Side-chain swaps in a minibinder against a DinB superfamily protein

The site on this DinB superfamily protein poses a mixed chemical problem. Its loops present aromatic rings and prolines among small polar residues, while a helix presents histidines and a glutamate. A binder has to cover nonpolar surface without paying too much to strip water from the polar groups nearby.

Target sequence: MTVAVDAEITALMQCLQRQRNHVLGAVEGLSDEALRRPVLPSGWSCLGMVQHLTLSVERLYFRGVVAGDPVVVDQVGSQASAWQVDPGLPAADVLDRYRQEASLADAVLAASSPDADLLWWPFPEGEWRLHNVRDVLLHVITETACHAGHLDAVRELIDGQQWLVNT

Starting binder, 79 residues: MSEEERREEALRIIRREVLSHGPEMYNRLLRFAEKNGMSVEDLAELAEVAYNLDKERAKKILADYGLSYGDFFRELPPP

Computed backbone of the complex, before any changes:
């Protein structure tokens, strides 16, 4: 017996999943050196991008902002940038943590209505404020899609592979 | 590392932190620093720690300039 998920949430989750698949596909098959290489002058690596999407996007906004998970709330405030991957941390673990966080995010979203209030807000109150689960989903979809495009460009620079343009 | 190299690294960090927002947010960060007499090195550290929600470190940096944590986020919301 399946628990009914809100139809709007389901549609938005499908959009997000396409972007997550895009992110992982854009970096698939790259060597460890290529994953860690700061290709563009802005200095981020593909692997750093995946870690950023894991910690500062998926975890922060779904288990943190939407769900108020005390473990996540207590972990926030690390001094280390999500962009900087520990040289000793295997690339496979970074990619696996992204997949794991996405799965945890989906569990949070499956239990949510789009108009539900957010359980935790880590920023000062002000004009910019996400108000409900829908707002968070739209924000995360937008950010992930933008970064998937960044990864496309970098992947092409590394070895000529093109997402969606396929050989 | 030379002074020029430190400045270039700082600008690179700033660009990375607002990558999904593009040049308008990058320029807003630079104007925030100029308005408040903040070095680009301090601005880079501030953006990095504030957007990663290290509130205590962000407050410490901002306090050197007479600013609050809220002053930063009112002008420069997270990416």
């Amino acid at each position: 017996m399946t628990v009914a998920v809100d139809a709007e949430i389901t549609a938005l989750m499908q959009c997000l999943q396409r972007q997550r698949n895009h992110v992982l596909g854009a970096v698939e098959g790259l060597s460890d050196e290529a994953l860690r290489r700061p290709v563009l002058p802005s200095g981020w690596s593909c692997l750093g991008m995946v870690q950023h999407l894991t910690l500062s996007v998926e975890r922060l906004y779904f288990r943190g902002v939407v769900a108020g998970d005390p473990v996540v709330v207590d972990q926030v405030g690390s001094q280390a940038s999500a962009w900087q991957v520990d040289p000793g941390l295997p690339a496979a673990d970074v990619l696996d943590r992204y997949r794991q966080e996405a799965s945890l995010a989906d569990a949070v979203l499956a239990a949510s209505s789009p108009d539900a209030d957010l359980l935790w807000w880590p920023f000062p109150e002000g004009e910019w404020r996400l108000h409900n689960v829908r707002d968070v989903l739209l924000h995360v979809i937008t950010e992930t899609a933008c970064h998937a495009g960044h990864l496309d460009a970098v992947r092409e620079l590394i070895d000529g592979q093109q997402w969606l343009v396929n050989t | 590392m030379s002074e020029e190299e430190r400045r270039e690294e700082a600008l690179r960090i700033i660009r990375r932190e607002v990558l999904s927002h593009g040049p308008e947010m990058y320029n807003r960060l630079l104007r925030f620093a100029e308005k408040n007499g903040m070095s680009v090195e301090d601005l880079a550290e501030l953006a990095e720690v504030a957007y990663n929600l290290d509130k205590e470190r962000a407050k410490k940096i901002l306090a050197d300039y007479g600013l609050s944590y809220g002053d930063f986020f009112r002008e420069l919301p997270p990416p």

All structures and binding effects here are computed, not measured. Each trial alters the parent sequence, meaning the best design so far, and every swap is on the binder.

Trial 1. E48H replaces a helix 3 glutamate that rests against target S81. The variant is predicted to associate less readily than the parent sequence and is dropped. No reliable bound structure emerges, so a poor fit of the ring is only a guess.

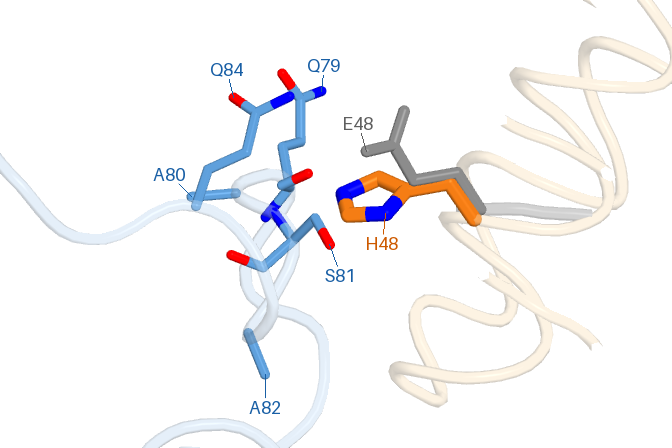
E48H overlaid on the parent's pose near target Q79, S81 and Q84, with the old side chain gray, the new one orange and target residues blue. The close-ups each come from a single predicted structure, whose polar contacts are dashed; the text follows the consensus of the predictions, so the two can differ.

Trial 2. R16A+N52I+L53S changes an arginine lying on target W44 and W83, an asparagine grazing the region around target A80, and a leucine nestled among target L60, V76, P122 and F123. Predicted affinity decreases, and the parent stays. The model cannot place this variant with confidence. Lost nonpolar contact is a plausible cause, but no single swap can be blamed.

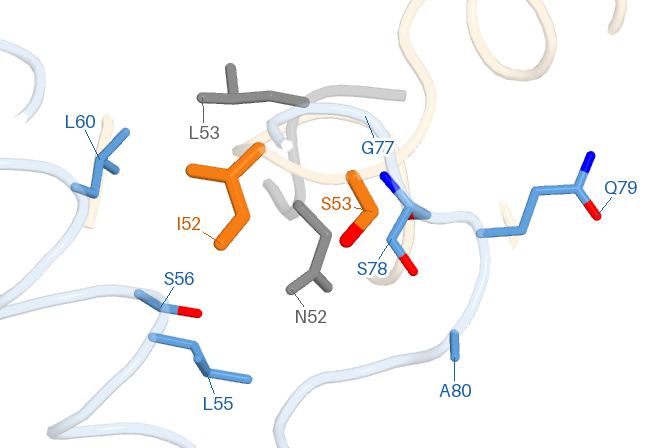
L53S and N52I overlaid on the parent's pose near target S56, L60, G77 and A80.

Trial 3. E48M returns to the glutamate beside target S81. It would seem to leave predicted affinity about where it was, and it is not adopted. Methionine makes no lasting target contact, which suggests that neither the charge nor the touch on S81 is essential.

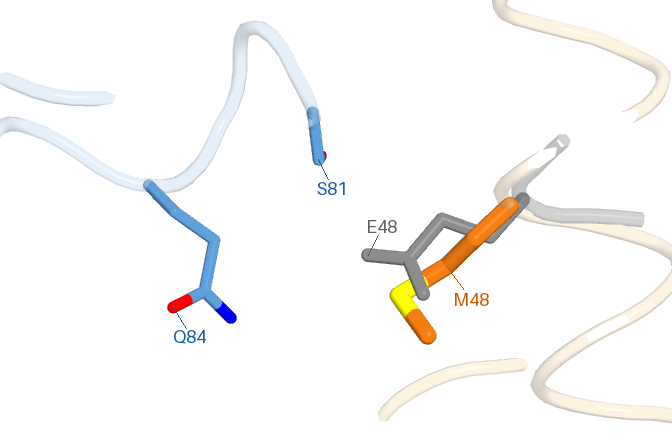
E48M beside target S81 and Q84.

Trial 4. A47V+D71E+F73W alters two residues without stable target contacts and a helix 5 phenylalanine lying on target F123 and P124. The variant is predicted to associate more readily and becomes the parent sequence. W73 keeps both partners. Binder S20 gains a hydrogen bond to target E143, and binder P79 gains a backbone hydrogen bond to target Y61 and contact with F123. Binder P77 and P78 lose contact with target W128 and F123, respectively. The broader indole may cover the loop better, though its share cannot be separated.

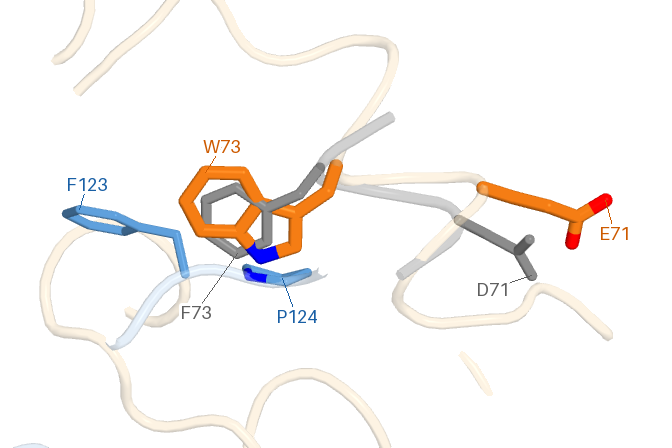
F73W and D71E with target F123 and P124.

Trial 5. L46A trims a helix 3 leucine that has no regular contact with the target. Computed affinity increases, and the swap is kept. Alanine makes no such contact either, but binder S20 now hydrogen-bonds to target H147 and binder D54 settles against target G77. The effect is presumably indirect, perhaps a small shift in how the helices sit.

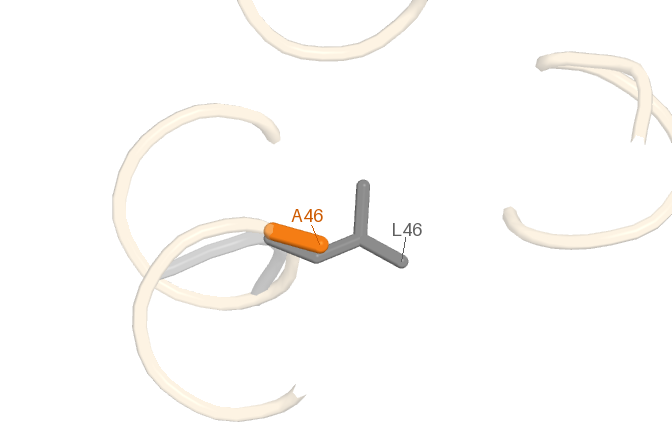
L46A, with no target residue close enough to draw.

Trial 6. L53H replaces the loop leucine among target L60, V76, P122 and F123. It would seem to leave predicted affinity far lower, so leucine stays. Histidine touches the same four residues, which points to chemistry as the cause: a polar imidazole probably gives up water here without finding hydrogen-bond partners in return.

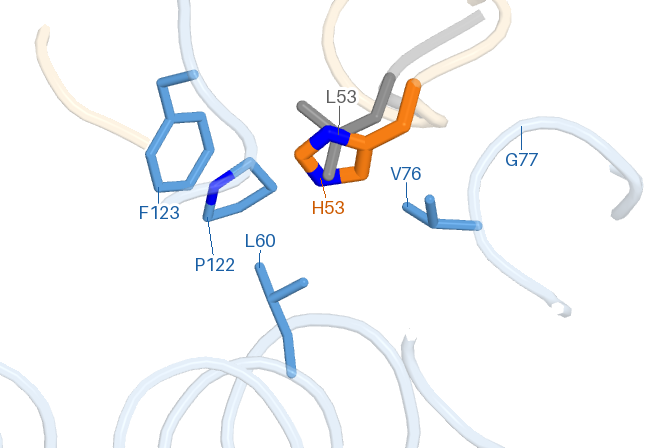
L53H among target L60, V76, P122 and F123.

Trial 7. S20L replaces the loop serine that hydrogen-bonds to target E143 and H147. The variant is predicted to associate more readily than the parent sequence and is carried forward. Leucine lies against target E143, C146 and H147. Polar residues also offer methylene groups and ring faces, and covering these may be worth more than hydrogen bonds that water can supply equally well.

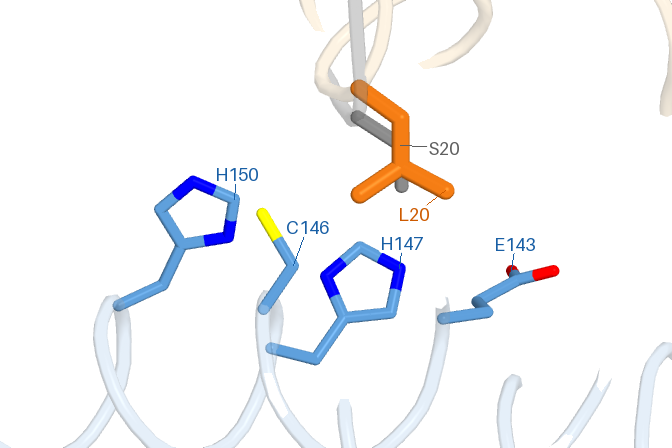
S20L beside target E143, C146, H147 and H150.

Trial 8. L11E+L19V+V49A changes a loop leucine, L19, that rests on target W44 and H150, plus two helical residues with no lasting target contact. Modelled affinity decreases sharply, and the set is discarded. V19 retains only H150, and binder L53 loses target L60. Shorter reach at position 19 may contribute, as may disturbed packing within the binder.

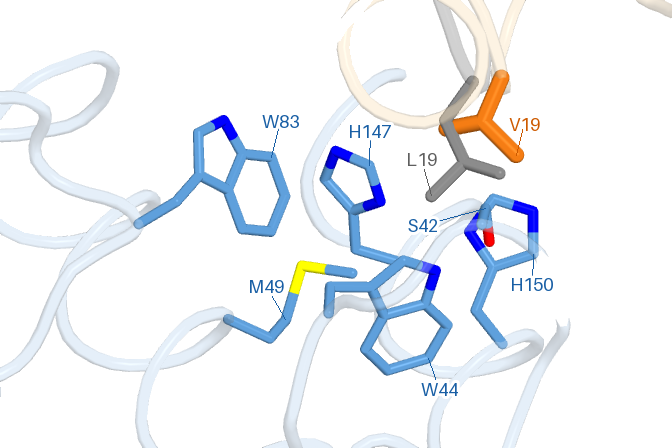
L19V near target W44, H147 and H150.

Trial 9. N52A+L53W+P79A alters three interface residues. N52 hydrogen-bonds to the backbone of target Q79, and L53 occupies its nonpolar pocket. P79 lies on target F123 and W128, with backbone hydrogen bonds to Y61 and H139. The set appears to leave predicted affinity far lower and is rejected. No dependable pose is available. Tryptophan may overfill the pocket, but either other swap could also matter.

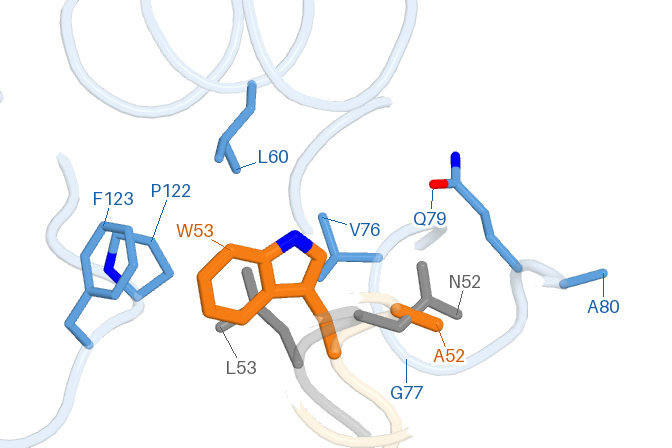
L53W and N52A near target L60, V76, Q79 and F123.

Trial 10. L19V alone shortens the leucine on target W44 and H150. The variant is predicted to associate far less readily, and the parent sequence stands. Valine again keeps H150 and loses W44. This swap thus suffices for a large loss like that in trial 8, probably because a shorter, beta-branched side chain cannot span the same rings.

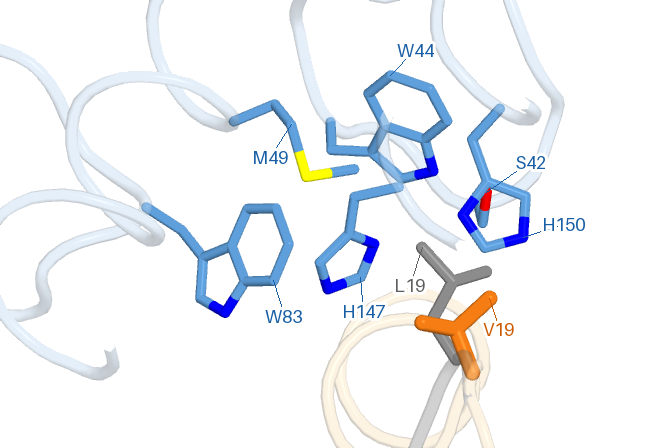
L19V with target S42, W44, W83 and H150.

Trial 11. R15Q+R16I+L19N changes R15, which brushes target S42, R16, on target W44 and W83, and L19, on target W44 and H150. Predicted affinity decreases steeply, and none of the swaps is kept. Q15 and N19 both touch target S42, while I16 meets target G43 and W83. Binder E48 loses a hydrogen bond to target S81. None of the three new residues covers W44, a likely part of their joint cost.

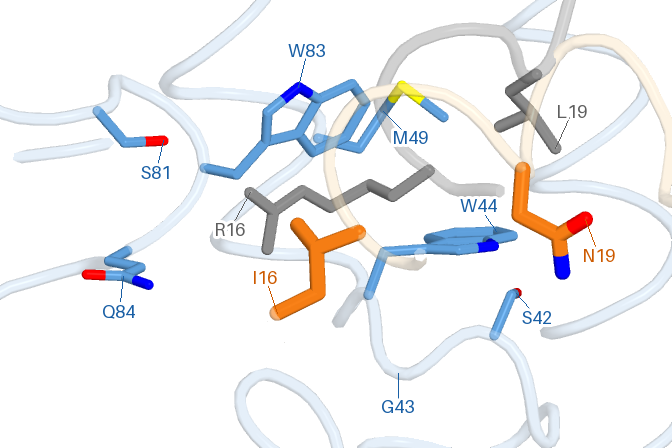
R16I and L19N near target S42, G43, W44 and W83.

Trial 12. V18I+K59R makes conservative changes in helices 1 and 4, at positions lacking steady target contact. The pair would seem to leave predicted affinity higher, and both swaps join the parent sequence. Neither new residue engages the target, so the contacts do not explain the gain.

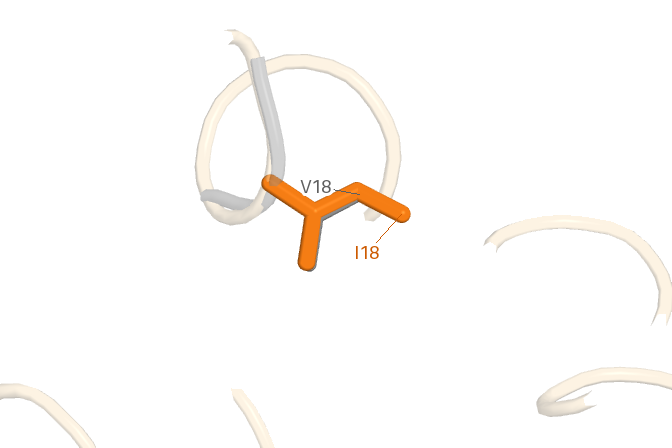
V18I, with no target residue near enough to show.

Trial 13. L19V is applied to the new parent, whose leucine touches target W44, H147 and H150. The variant is predicted to associate less readily and is set aside. Valine now reaches target W44, W83 and H150 but misses H147. In each background it gives up one of leucine's partners, consistent with insufficient reach.

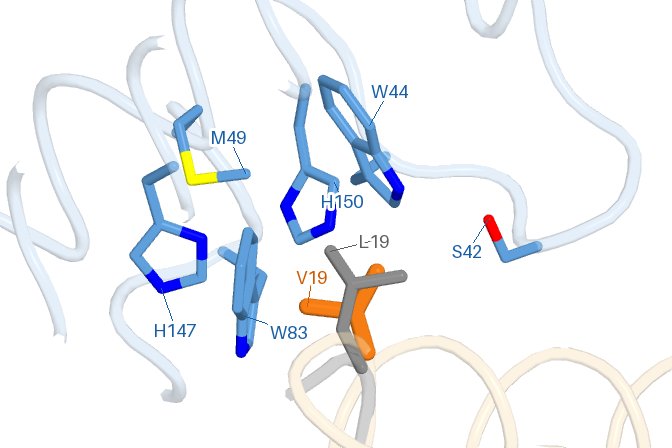
L19V among target W44, W83, H147 and H150.

Trial 14. E48R+K55L replaces the glutamate on target S81 and a helix 4 lysine that skims target P122. Computed affinity decreases greatly, and the parent is retained. Neither new side chain holds a target contact. Methionine lost S81 at no clear cost in trial 3, so charge reversal or the loss of the lysine seems a likelier cause, though the two are not separated.

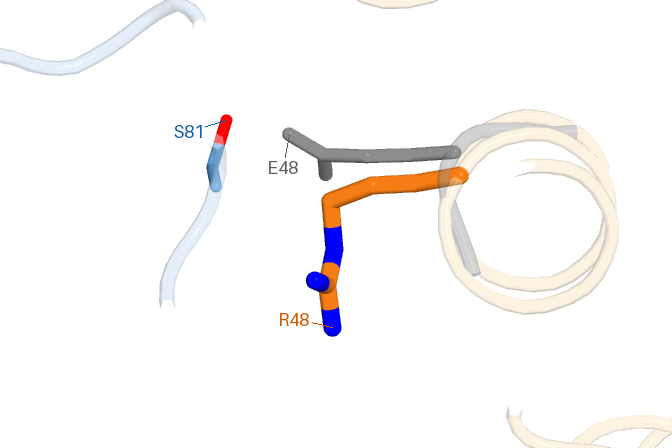
E48R beside target S81.

Trial 15. L20G removes the side chain lying on target E143, C146 and H147. It would seem to leave predicted affinity lower, and leucine remains. Glycine only grazes target C146 and H150, supporting the idea that nonpolar bulk matters here. Added loop flexibility may also hurt.

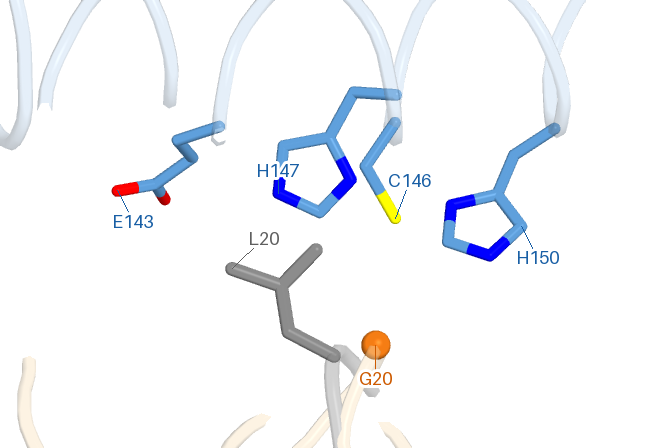
L20G near target E143, C146, H147 and H150.

Trial 16. R15P replaces a helix 1 arginine that now hydrogen-bonds to the backbone of target P41 and rests on S42. The variant is predicted to associate less readily than the parent sequence and is not kept. Proline loses the bond and scarcely reaches S42, while binder E48 comes off target S81. Lacking a backbone NH, proline may also distort the helix.

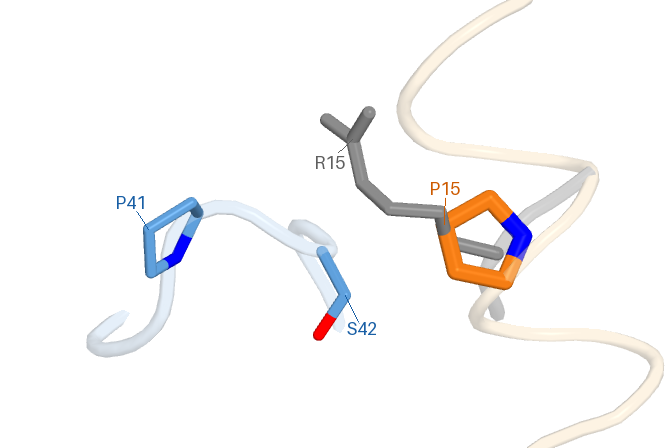
R15P beside target P41 and S42.

The best design is the one from trial 12, carrying V18I+S20L+L46A+A47V+K59R+D71E+F73W. It is predicted to bind far better than the starting binder, and its interface is modelled with confidence.

Final sequence: MSEEERREEALRIIRREILLHGPEMYNRLLRFAEKNGMSVEDLAEAVEVAYNLDKERARKILADYGLSYGEFWRELPPP

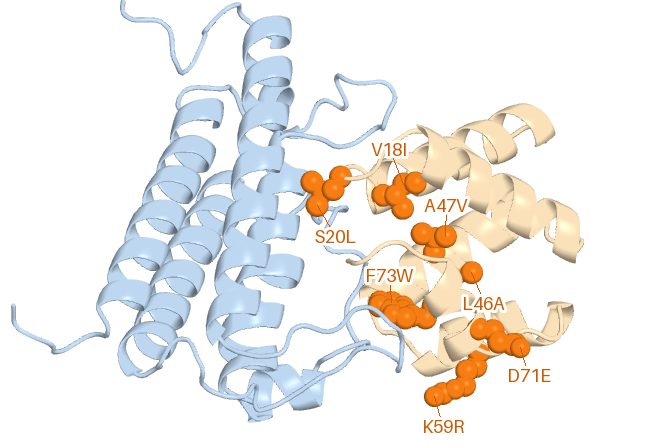
The final complex, with the target pale blue, the binder pale orange and side chains that differ from the start as orange spheres.

The predictions favor an interface built on three binder loop leucines. L19 spans target W44, H147 and H150, L20 covers target E143, C146 and H147, and L53 sits among target L60, V76, P122 and F123. Around them, binder R15 reaches the backbone of target P41, and binder R16 lies on target W44 and W83. Binder Y69, W73, P78 and P79 lay their rings across the target loop bearing F123, P124 and W128. Of these supporting positions, only R15 is tested alone.

The predictions disfavor shortening positions 19 or 20, placing a polar residue at 53, proline at 15 or histidine at 48. Tryptophan at 53 and arginine at 48 are suspect, though seen only in combinations. Away from the interface they favor alanine over leucine at 46, so positions that never steadily touch this target also deserve attention.